Designing a small binder for a PAS domain

How can a small protein grip a surface that mixes greasy side chains, exposed backbone and charges of both signs? That is the problem posed by this site on a PAS domain-containing protein from Alphaproteobacteria. All structures and binding outcomes described here are calculated, and none is measured.

The target sequence: MAYWDDLRGDREYPPPGEVDPNVIGDDWPNCAMLEIADPLADSRFHHVGAELLHGKQVPDEFRLRDCPQDTLLHYLTDYLSRTLDKGVPMSLGGEGKVVSGDLLYRSILLPLSSDGTQIDYVLGAANGRLVTGDDS

The starting binder, 73 residues long: QKRIFFEYPIKDVESLIQALQLFKKEFGDDDDGKFTTIIIILFSLWLRARGGKRSRRRLRRLLEELEEERRRR

Here is the predicted structure of the unmutated complex.
Amino acid sequence: MAYWDDLRGDREYPPPGEVDPNVIGDDWPNCAMLEIADPLADSRFHHVGAELLHGKQVPDEFRLRDCPQDTLLHYLTDYLSRTLDKGVPMSLGGEGKVVSGDLLYRSILLPLSSDGTQIDYVLGAANGRLVTGDDS
Amino acid sequence: QKRIFFEYPIKDVESLIQALQLFKKEFGDDDDGKFTTIIIILFSLWLRARGGKRSRRRLRRLLEELEEERRRR
Repeated sequence: MAYWDDLRGDREYPPPGEVDPNVIGDDWPNCAMLEIADPLADSRFHHVGAELLHGKQVPDEFRLRDCPQDTLLHYLTDYLSRTLDKGVPMSLGGEGKVVSGDLLYRSILLPLSSDGTQIDYVLGAANGRLVTGDDS
Repeated sequence: QKRIFFEYPIKDVESLIQALQLFKKEFGDDDDGKFTTIIIILFSLWLRARGGKRSRRRLRRLLEELEEERRRR
């Protein structure tokens, strides 16, 4: 009965509908959900946690091309194409500039699929801390 | 500019554990396990879709250990 445990081809990726903000809880402000489009820059954000934006305002129709460069959201999504190419969850750690200074960050991108095979959403999460607390 | 310290694909529970160790090595205890919890939750969603009883049991055990560490604070 190994094949019933191994359910080949039913789902390679979780559906975006199984992402439940209540299960994620206090970490939801560190998450982002992106609907993948072609070209990738037209991908649309369905959720962007406030911790990823550092107080910046974003448009109502928020697309990847609109992502502010000096944000944790930018560093989270900068590796999006690699995640899509590899087709597995990807983790990343790094350091980059934000409005407040240099941010030491860590992140994960998780591919999702509405039909079980083609990746059409990505759920991401990131957090970071400033390397220096005083920046003008 | 941007500096990347590591890039690590997470394919199973073993690679998840290694990724968590890399995060701890490079970023220390500043998060007190908050980001570890995020990663375990997200990977549990992914693992549920792909099956694997052994992996889910091991992941549940890891989450329980993390919750125990938080209570000891």

The binder pairs a strand with the target's strand around Ser91 and Gly93, and lays two helices against the neighboring surface. Each round modifies the incumbent, the best design so far, and is judged against it.

What happens with Leu42Asp, which puts a charge where the binder's second helix touches target Leu123? The variant comes out far behind in the prediction. It has no reliable bound pose, so its contacts cannot be read. The likely cause is the cost of stripping water from a carboxylate among hydrocarbon side chains.

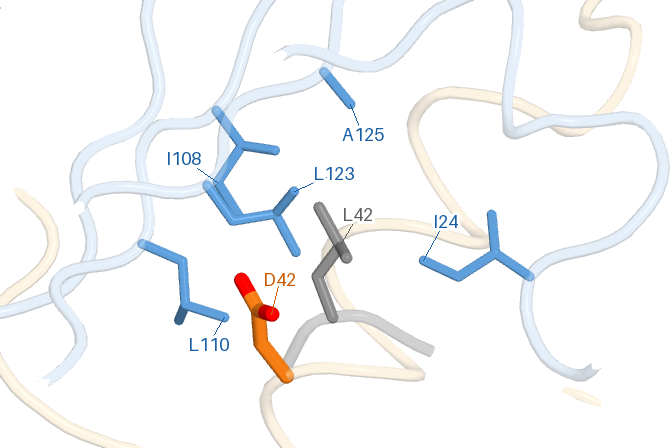
Leu42Asp, overlaid on the earlier pose near target Ile108, Leu110 and Leu123, with the old side chain gray, the new one orange and target residues blue. Here and below, any dashes link polar atoms that lie close in one sampled model; only those that persist from model to model count as bonds in the text.

How does Arg50Thr fare, given that the binder's arginine hydrogen-bonds to the backbone of target Glu12? It is predicted to be harmless, and the incumbent stays. Threonine only grazes target Arg11 and Glu12, which suggests that the original bond contributes little.

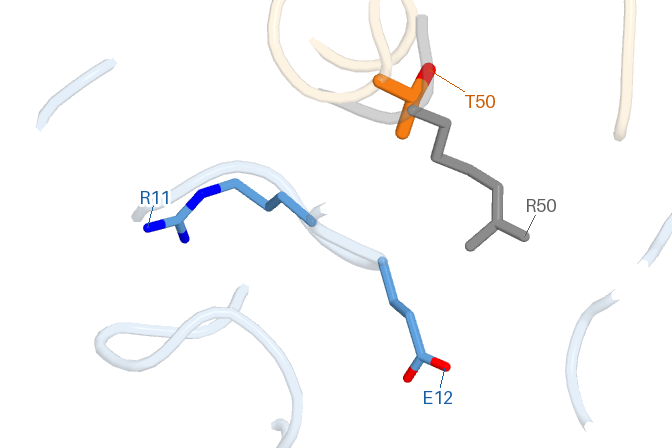
Arg50Thr beside target Arg11 and Glu12.

What about Ile10Val+Phe27Tyr? Binder Ile10 makes a backbone hydrogen bond with target Pro89 and touches Ser91, while binder Phe27 lies against target Gly93, Leu104, Tyr105 and Arg106, its backbone bonding to Arg129. The pair comes out level in the prediction and is dropped. Valine keeps the backbone bond and leans on target Pro89, and tyrosine retains target Leu104 and Arg106, apparently enough for these conservative replacements.

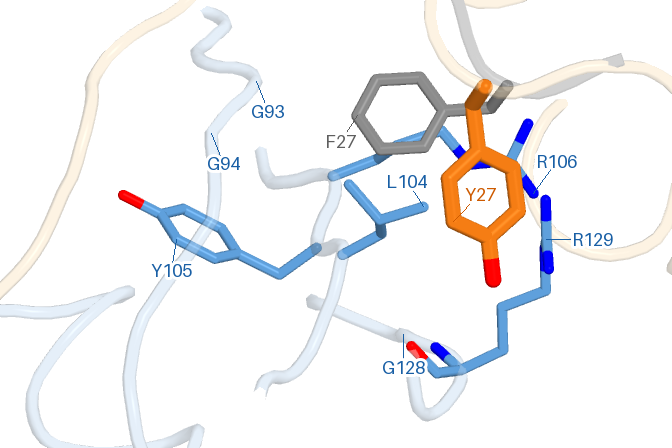
Phe27Tyr with target Gly93, Leu104, Tyr105 and Arg106.

What does Tyr8Thr do on the binder's strand, where the tyrosine hydrogen-bonds through its backbone to target Ser91? The prediction hardly moves, so tyrosine stays. Threonine makes the same bonds, as one might expect when they do not involve the binder's side chain.

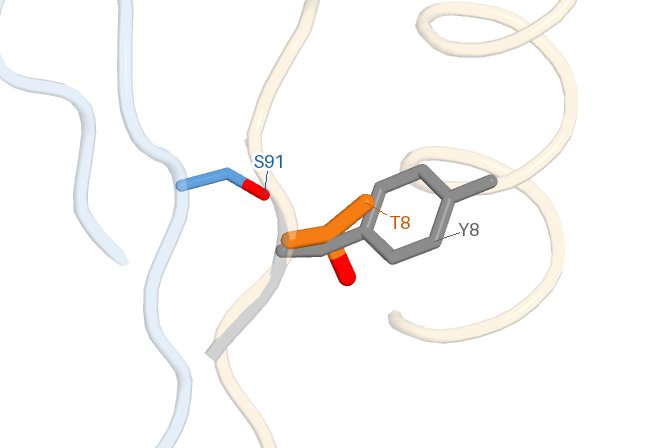
Tyr8Thr next to target Ser91.

How does Lys34Tyr affect the binder's second helix, where the lysine rests against target Asp27? There is neither a predicted gain nor a loss, and the incumbent holds. Tyrosine scarcely reaches the aspartate, so this contact seems dispensable at this stage.

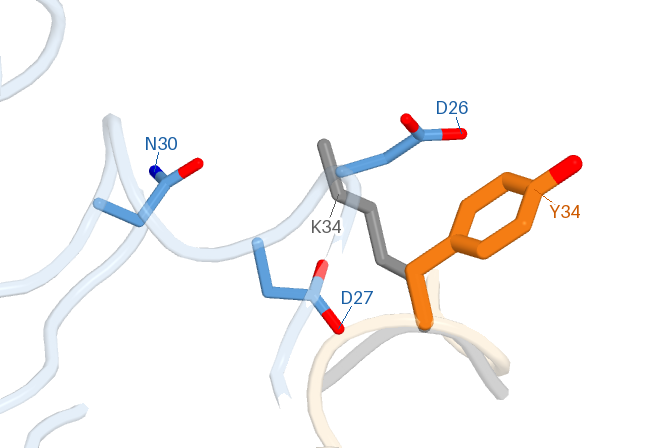
Lys34Tyr near target Asp26, Asp27 and Asn30.

What if the binder's Tyr8, with its backbone bonds to target Ser91, takes a charge through Tyr8Glu? This variant outperforms in silico and becomes the incumbent. Glutamate keeps the same bonds, and elsewhere binder Ile38 picks up target Ala125. The local contacts do not explain the gain, and shedding the ring seems insufficient, since threonine brought no benefit.

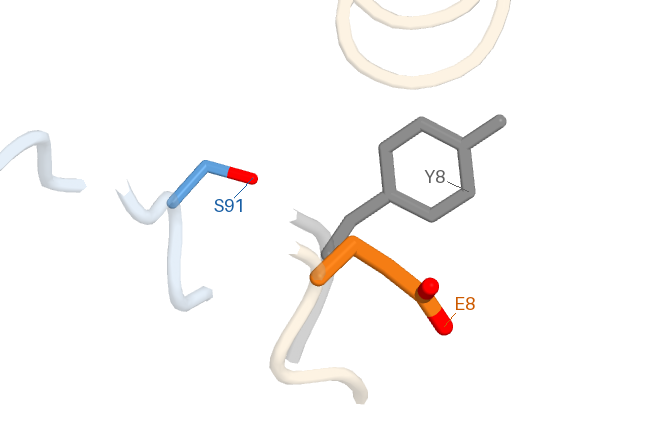
Tyr8Glu next to target Ser91.

What follows from Ile39Met, at a binder helix position that touches target Ile108? The replacement is predicted to be helpful and is carried forward. Methionine still meets that isoleucine, while binder Ile10 gains target Pro89 and binder Ile41 gains target Ile24, though binder Phe6 loses target Leu92. A flexible, unbranched hydrophobic chain may let the surrounding side chains settle more comfortably.

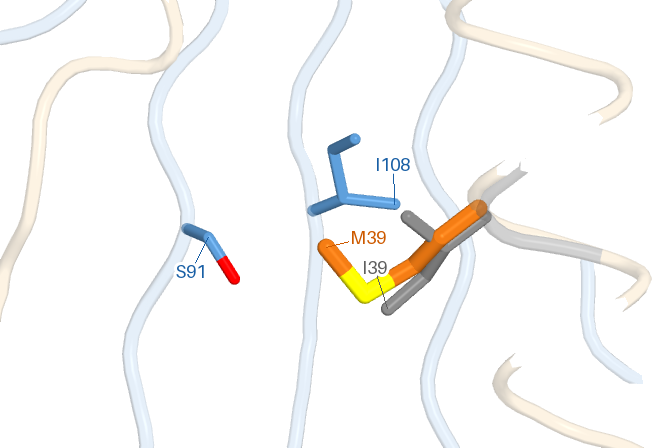
Ile39Met with target Ser91 and Ile108.

How does Thr37Arg change things, when the binder's threonine only brushes target Asp27? The result is a predicted gain, and Arg37 joins the incumbent. The arginine forms a salt bridge with that aspartate. Its length and positive charge probably let it use an acidic partner that threonine could hardly reach.

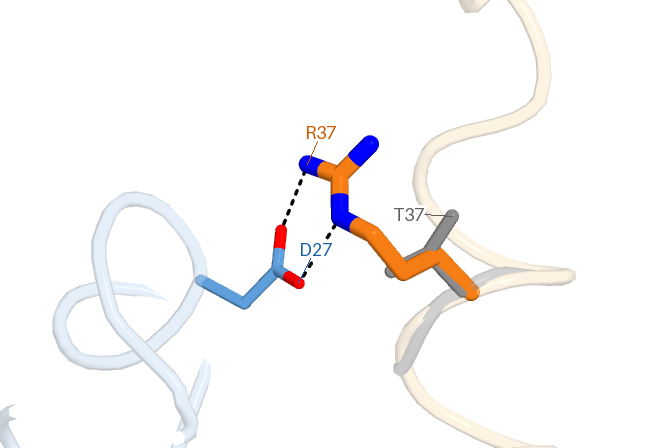
Thr37Arg beside target Asp27.

What is the effect of Phe5Leu+Phe27Leu? Binder Phe5 pairs its backbone with target Gly93 and covers Gly93, Gly94, Glu95 and Leu104, while binder Phe27 spans the target's Gly93 and Leu104 through Arg106. The variant ties in silico and is not kept. The leucines cover less, but the strand pairing survives and binder Leu27 still touches target Leu104 and Arg106. Aromatic rings appear to be optional here.

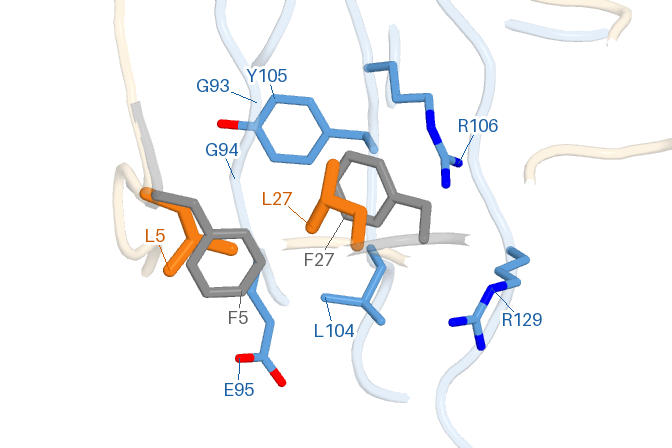
Phe5Leu and Phe27Leu with target Gly93, Gly94, Leu104 and Arg106.

Where does Glu7Lys+Ile38Asp lead? Binder Glu7 forms a salt bridge with target Arg82 and touches Met90 and Leu92, and binder Ile38 rests on target Asp27. The pair brings a large predicted loss. Binder Lys7 now sits near target Arg82, and binder Asp38 near target Asp27, so each faces its own charge. Repulsion is a plausible cause, though the two contributions cannot be separated.

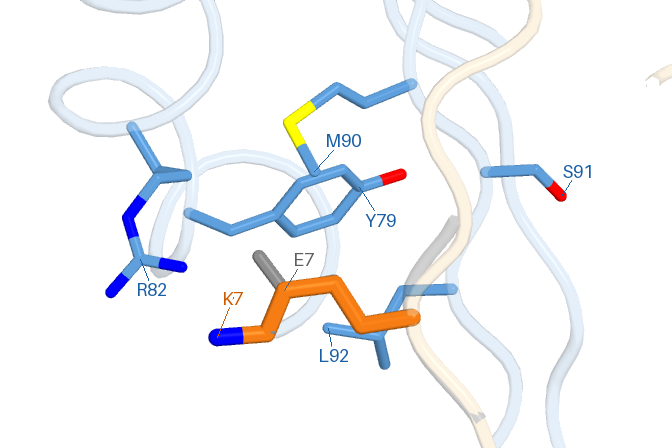
Glu7Lys with target Arg82, Met90 and Leu92.

How about Leu42Val+Ala49Phe, where binder Leu42 contacts target Leu110 and Leu123, and binder Ala49 contacts target Tyr13 and Pro14? Together they are predicted to be harmless, and the incumbent remains. Valine keeps both leucines and adds target Ile108, while phenylalanine spreads onto target Arg11, Pro15 and Glu18. Broader contact brings no net benefit, although one replacement could be offsetting the other.

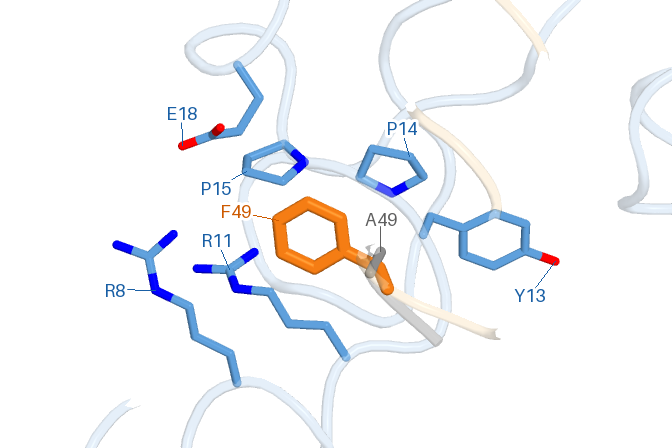
Ala49Phe with target Arg11, Tyr13, Pro14, Pro15 and Glu18.

What does Leu42Arg do to the binder's contact with target Leu110 and Leu123? It underperforms badly in silico. Arginine still touches both and reaches target Ala125, but finds no salt bridge. Taken with the aspartate and valine variants, this suggests a pocket that accepts some change in hydrophobic shape but penalizes either charge.

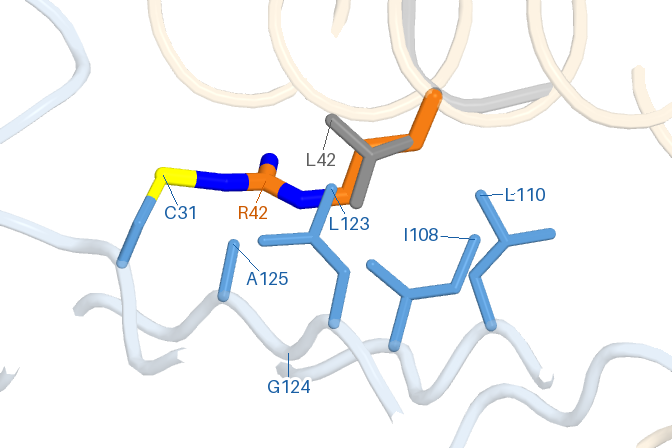
Leu42Arg among target Ile108, Leu110, Leu123 and Ala125.

What comes of Phe35Leu, when the binder's ring lies across target Arg106, Ser107, Ala126 and Asn127? The variant comes out behind in the prediction and is set aside. Leucine touches target Arg106, Ala125 and Ala126 but gives up Ser107 and Asn127, and binder Leu42 and Leu45 both lose target Leu110. A broad, flat ring probably covers this patch better and helps seat the helix.

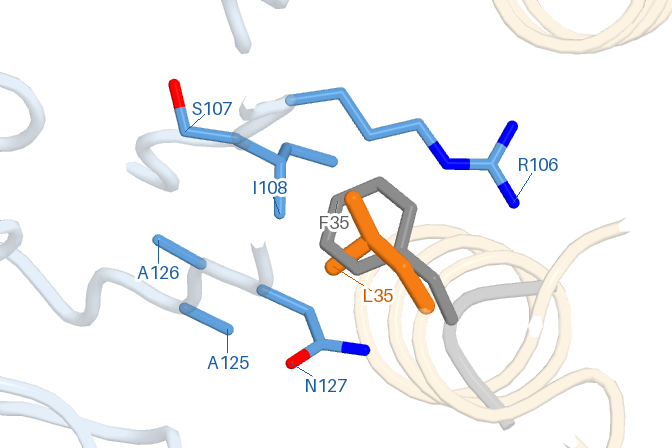
Phe35Leu with target Arg106, Ser107, Ala125, Ala126 and Asn127.

How does the binder respond to Met39Asp+Trp46Ile? Its methionine touches target Ile108, and its tryptophan touches target Pro14, Pro89 and Leu110. The combination is predicted to be very harmful. Aspartate trades the isoleucine contact for a salt bridge with target Arg106, and the new isoleucine no longer reaches target Pro14. The bridge seems poor compensation for lost hydrophobic contact, but either replacement could be responsible.

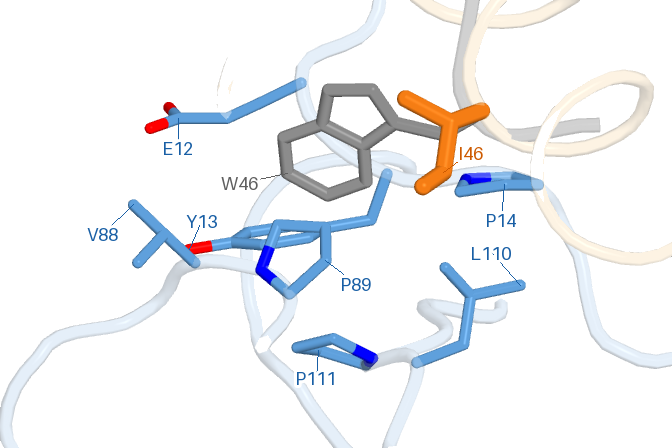
Trp46Ile with target Pro14, Pro89 and Leu110.

What does Lys2Arg change near the binder's tip, where lysine touches target Tyr75 and forms a salt bridge with Asp78? The two designs finish even in the prediction, so lysine stays. Arginine keeps both interactions, suggesting that either basic side chain serves.

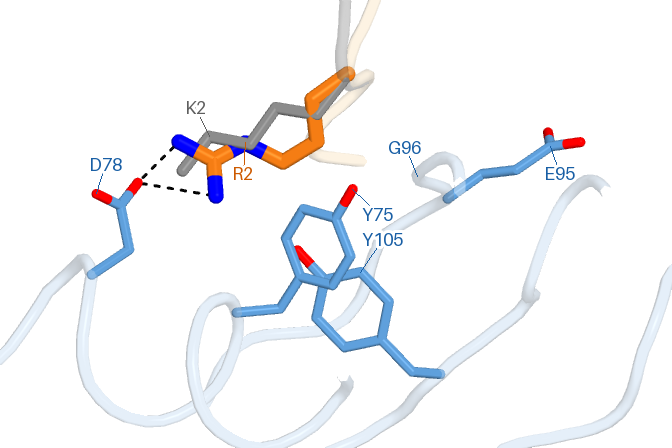
Lys2Arg beside target Tyr75 and Asp78.

And Met39Arg, which swaps the binder's methionine against target Ile108 for another long side chain? The predicted loss is large. Arginine keeps that contact and hydrogen-bonds to target Ser91, while binder Phe23 loses target Leu92 and binder Phe27 loses target Tyr105. The hydrogen bond probably cannot pay for burying a charge, a reading consistent with the earlier aspartate variant.

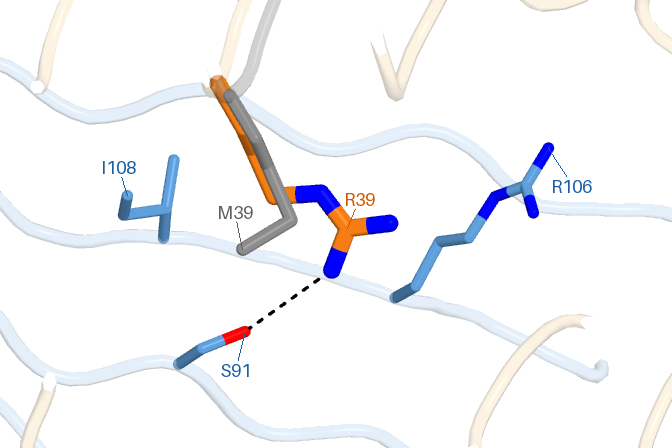
Met39Arg with target Ser91, Arg106 and Ile108.

What results from Ile10Ala+Lys34Leu? Binder Ile10 pairs its backbone with target Pro89 and touches Pro89 and Ser91. Binder Lys34 by now forms a salt bridge with target Asp27 and hydrogen-bonds to Asn30 and the backbone of Asp26. The variant falls far behind in the prediction, with no trustworthy pose. Lost bulk or lost polar bonds could be responsible. Tyrosine was tolerated at binder position 34, but before the lysine had these bonds.

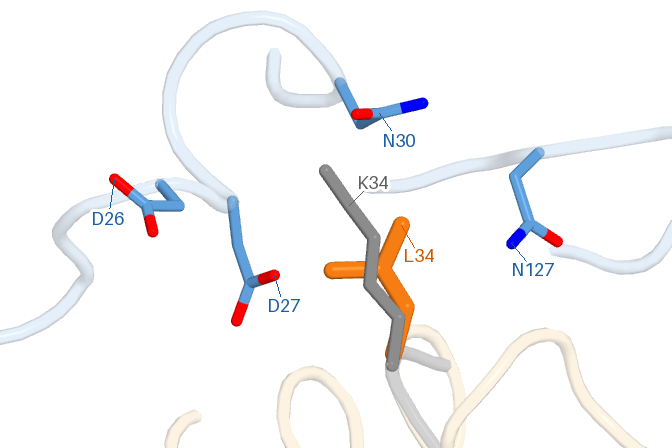
Lys34Leu near target Asp26, Asp27 and Asn30.

What about Ile10Leu+Lys34Arg, replacing the same binder isoleucine at target Pro89 and Ser91 and the same lysine at target Asp27? This pair comes out ahead in the prediction and becomes the incumbent. Leucine keeps the old contacts and extends to target Ile108, which binder Leu42 now also touches. Arginine preserves the salt bridge without the other hydrogen bonds. Fuller hydrophobic packing may explain the gain, but neither replacement is tested alone.

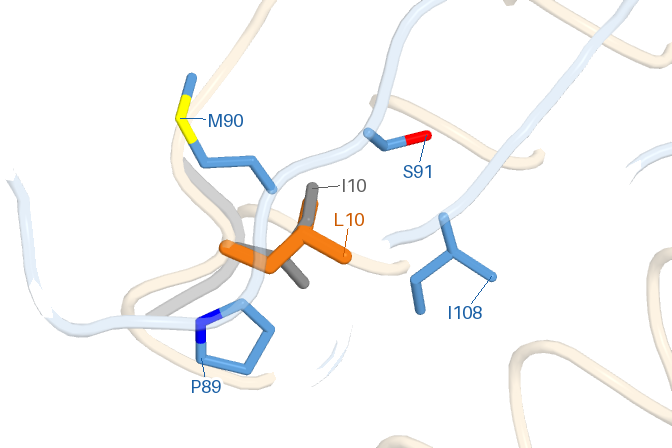
Ile10Leu with target Pro89, Ser91 and Ile108.

How does Glu7Val fare, given the binder glutamate's salt bridge with target Arg82 and its contacts with Met90 and Leu92? It is predicted to be harmless, and the incumbent stands. Valine touches only target Leu92, so the bridge appears expendable. Its removal alone is therefore unlikely to explain the loss with Glu7Lys+Ile38Asp.

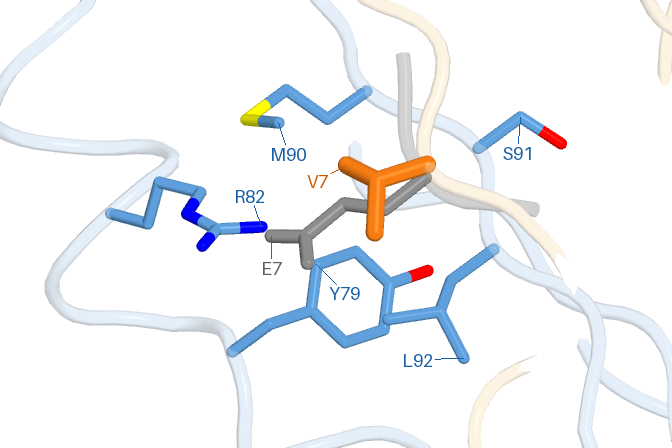
Glu7Val with target Arg82, Met90 and Leu92.

The best design overall carries Tyr8Glu+Ile10Leu+Lys34Arg+Thr37Arg+Ile39Met. It comes out far ahead of the start in the prediction, with a confidently modelled interface. In this model, binder Arg37 hydrogen-bonds to the backbone of target Val23 and Ile24, while binder Arg34 holds the salt bridge with target Asp27.

Its sequence: QKRIFFEEPLKDVESLIQALQLFKKEFGDDDDGRFTRIMIILFSLWLRARGGKRSRRRLRRLLEELEEERRRR

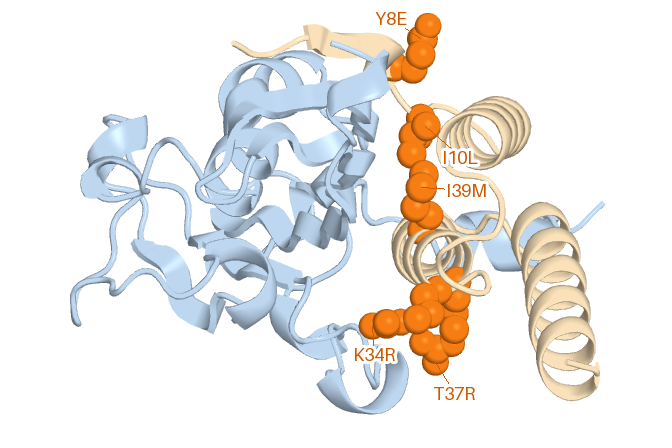
The final complex, with the target pale blue, the binder pale orange and side chains that differ from the start as orange spheres.

The predictions favor a binder that combines strand pairing with a hydrophobic center. Binder positions 3, 5, 6, 8 and 10 bond through their backbones to target Glu95, Gly93, Ser91 and Pro89, and glutamate is favored at 8 for reasons that remain unclear. Binder positions 10, 39 and 42 gather around target Ile108, with 42 also covering Leu110 and Leu123. Leucine, methionine and leucine, respectively, fill these places in the best design. Phenylalanine is preferred to leucine at binder position 35, over target Arg106 through the neighboring Ala126 and Asn127, and the evidence gives no reason to shrink binder Trp46.

At the rim, the predictions favor long, basic side chains at binder positions 34 and 37, near target Asp27. Binder positions 2, 5, 7, 27, 49 and 50 allow some variation. The clearest thing to avoid is a charge at binder position 39 or 42, even one that finds a polar partner. Paired replacements also warn against placing like charges beside target Arg82 and Asp27, and against shrinking binder position 10 to alanine while removing the charge at 34.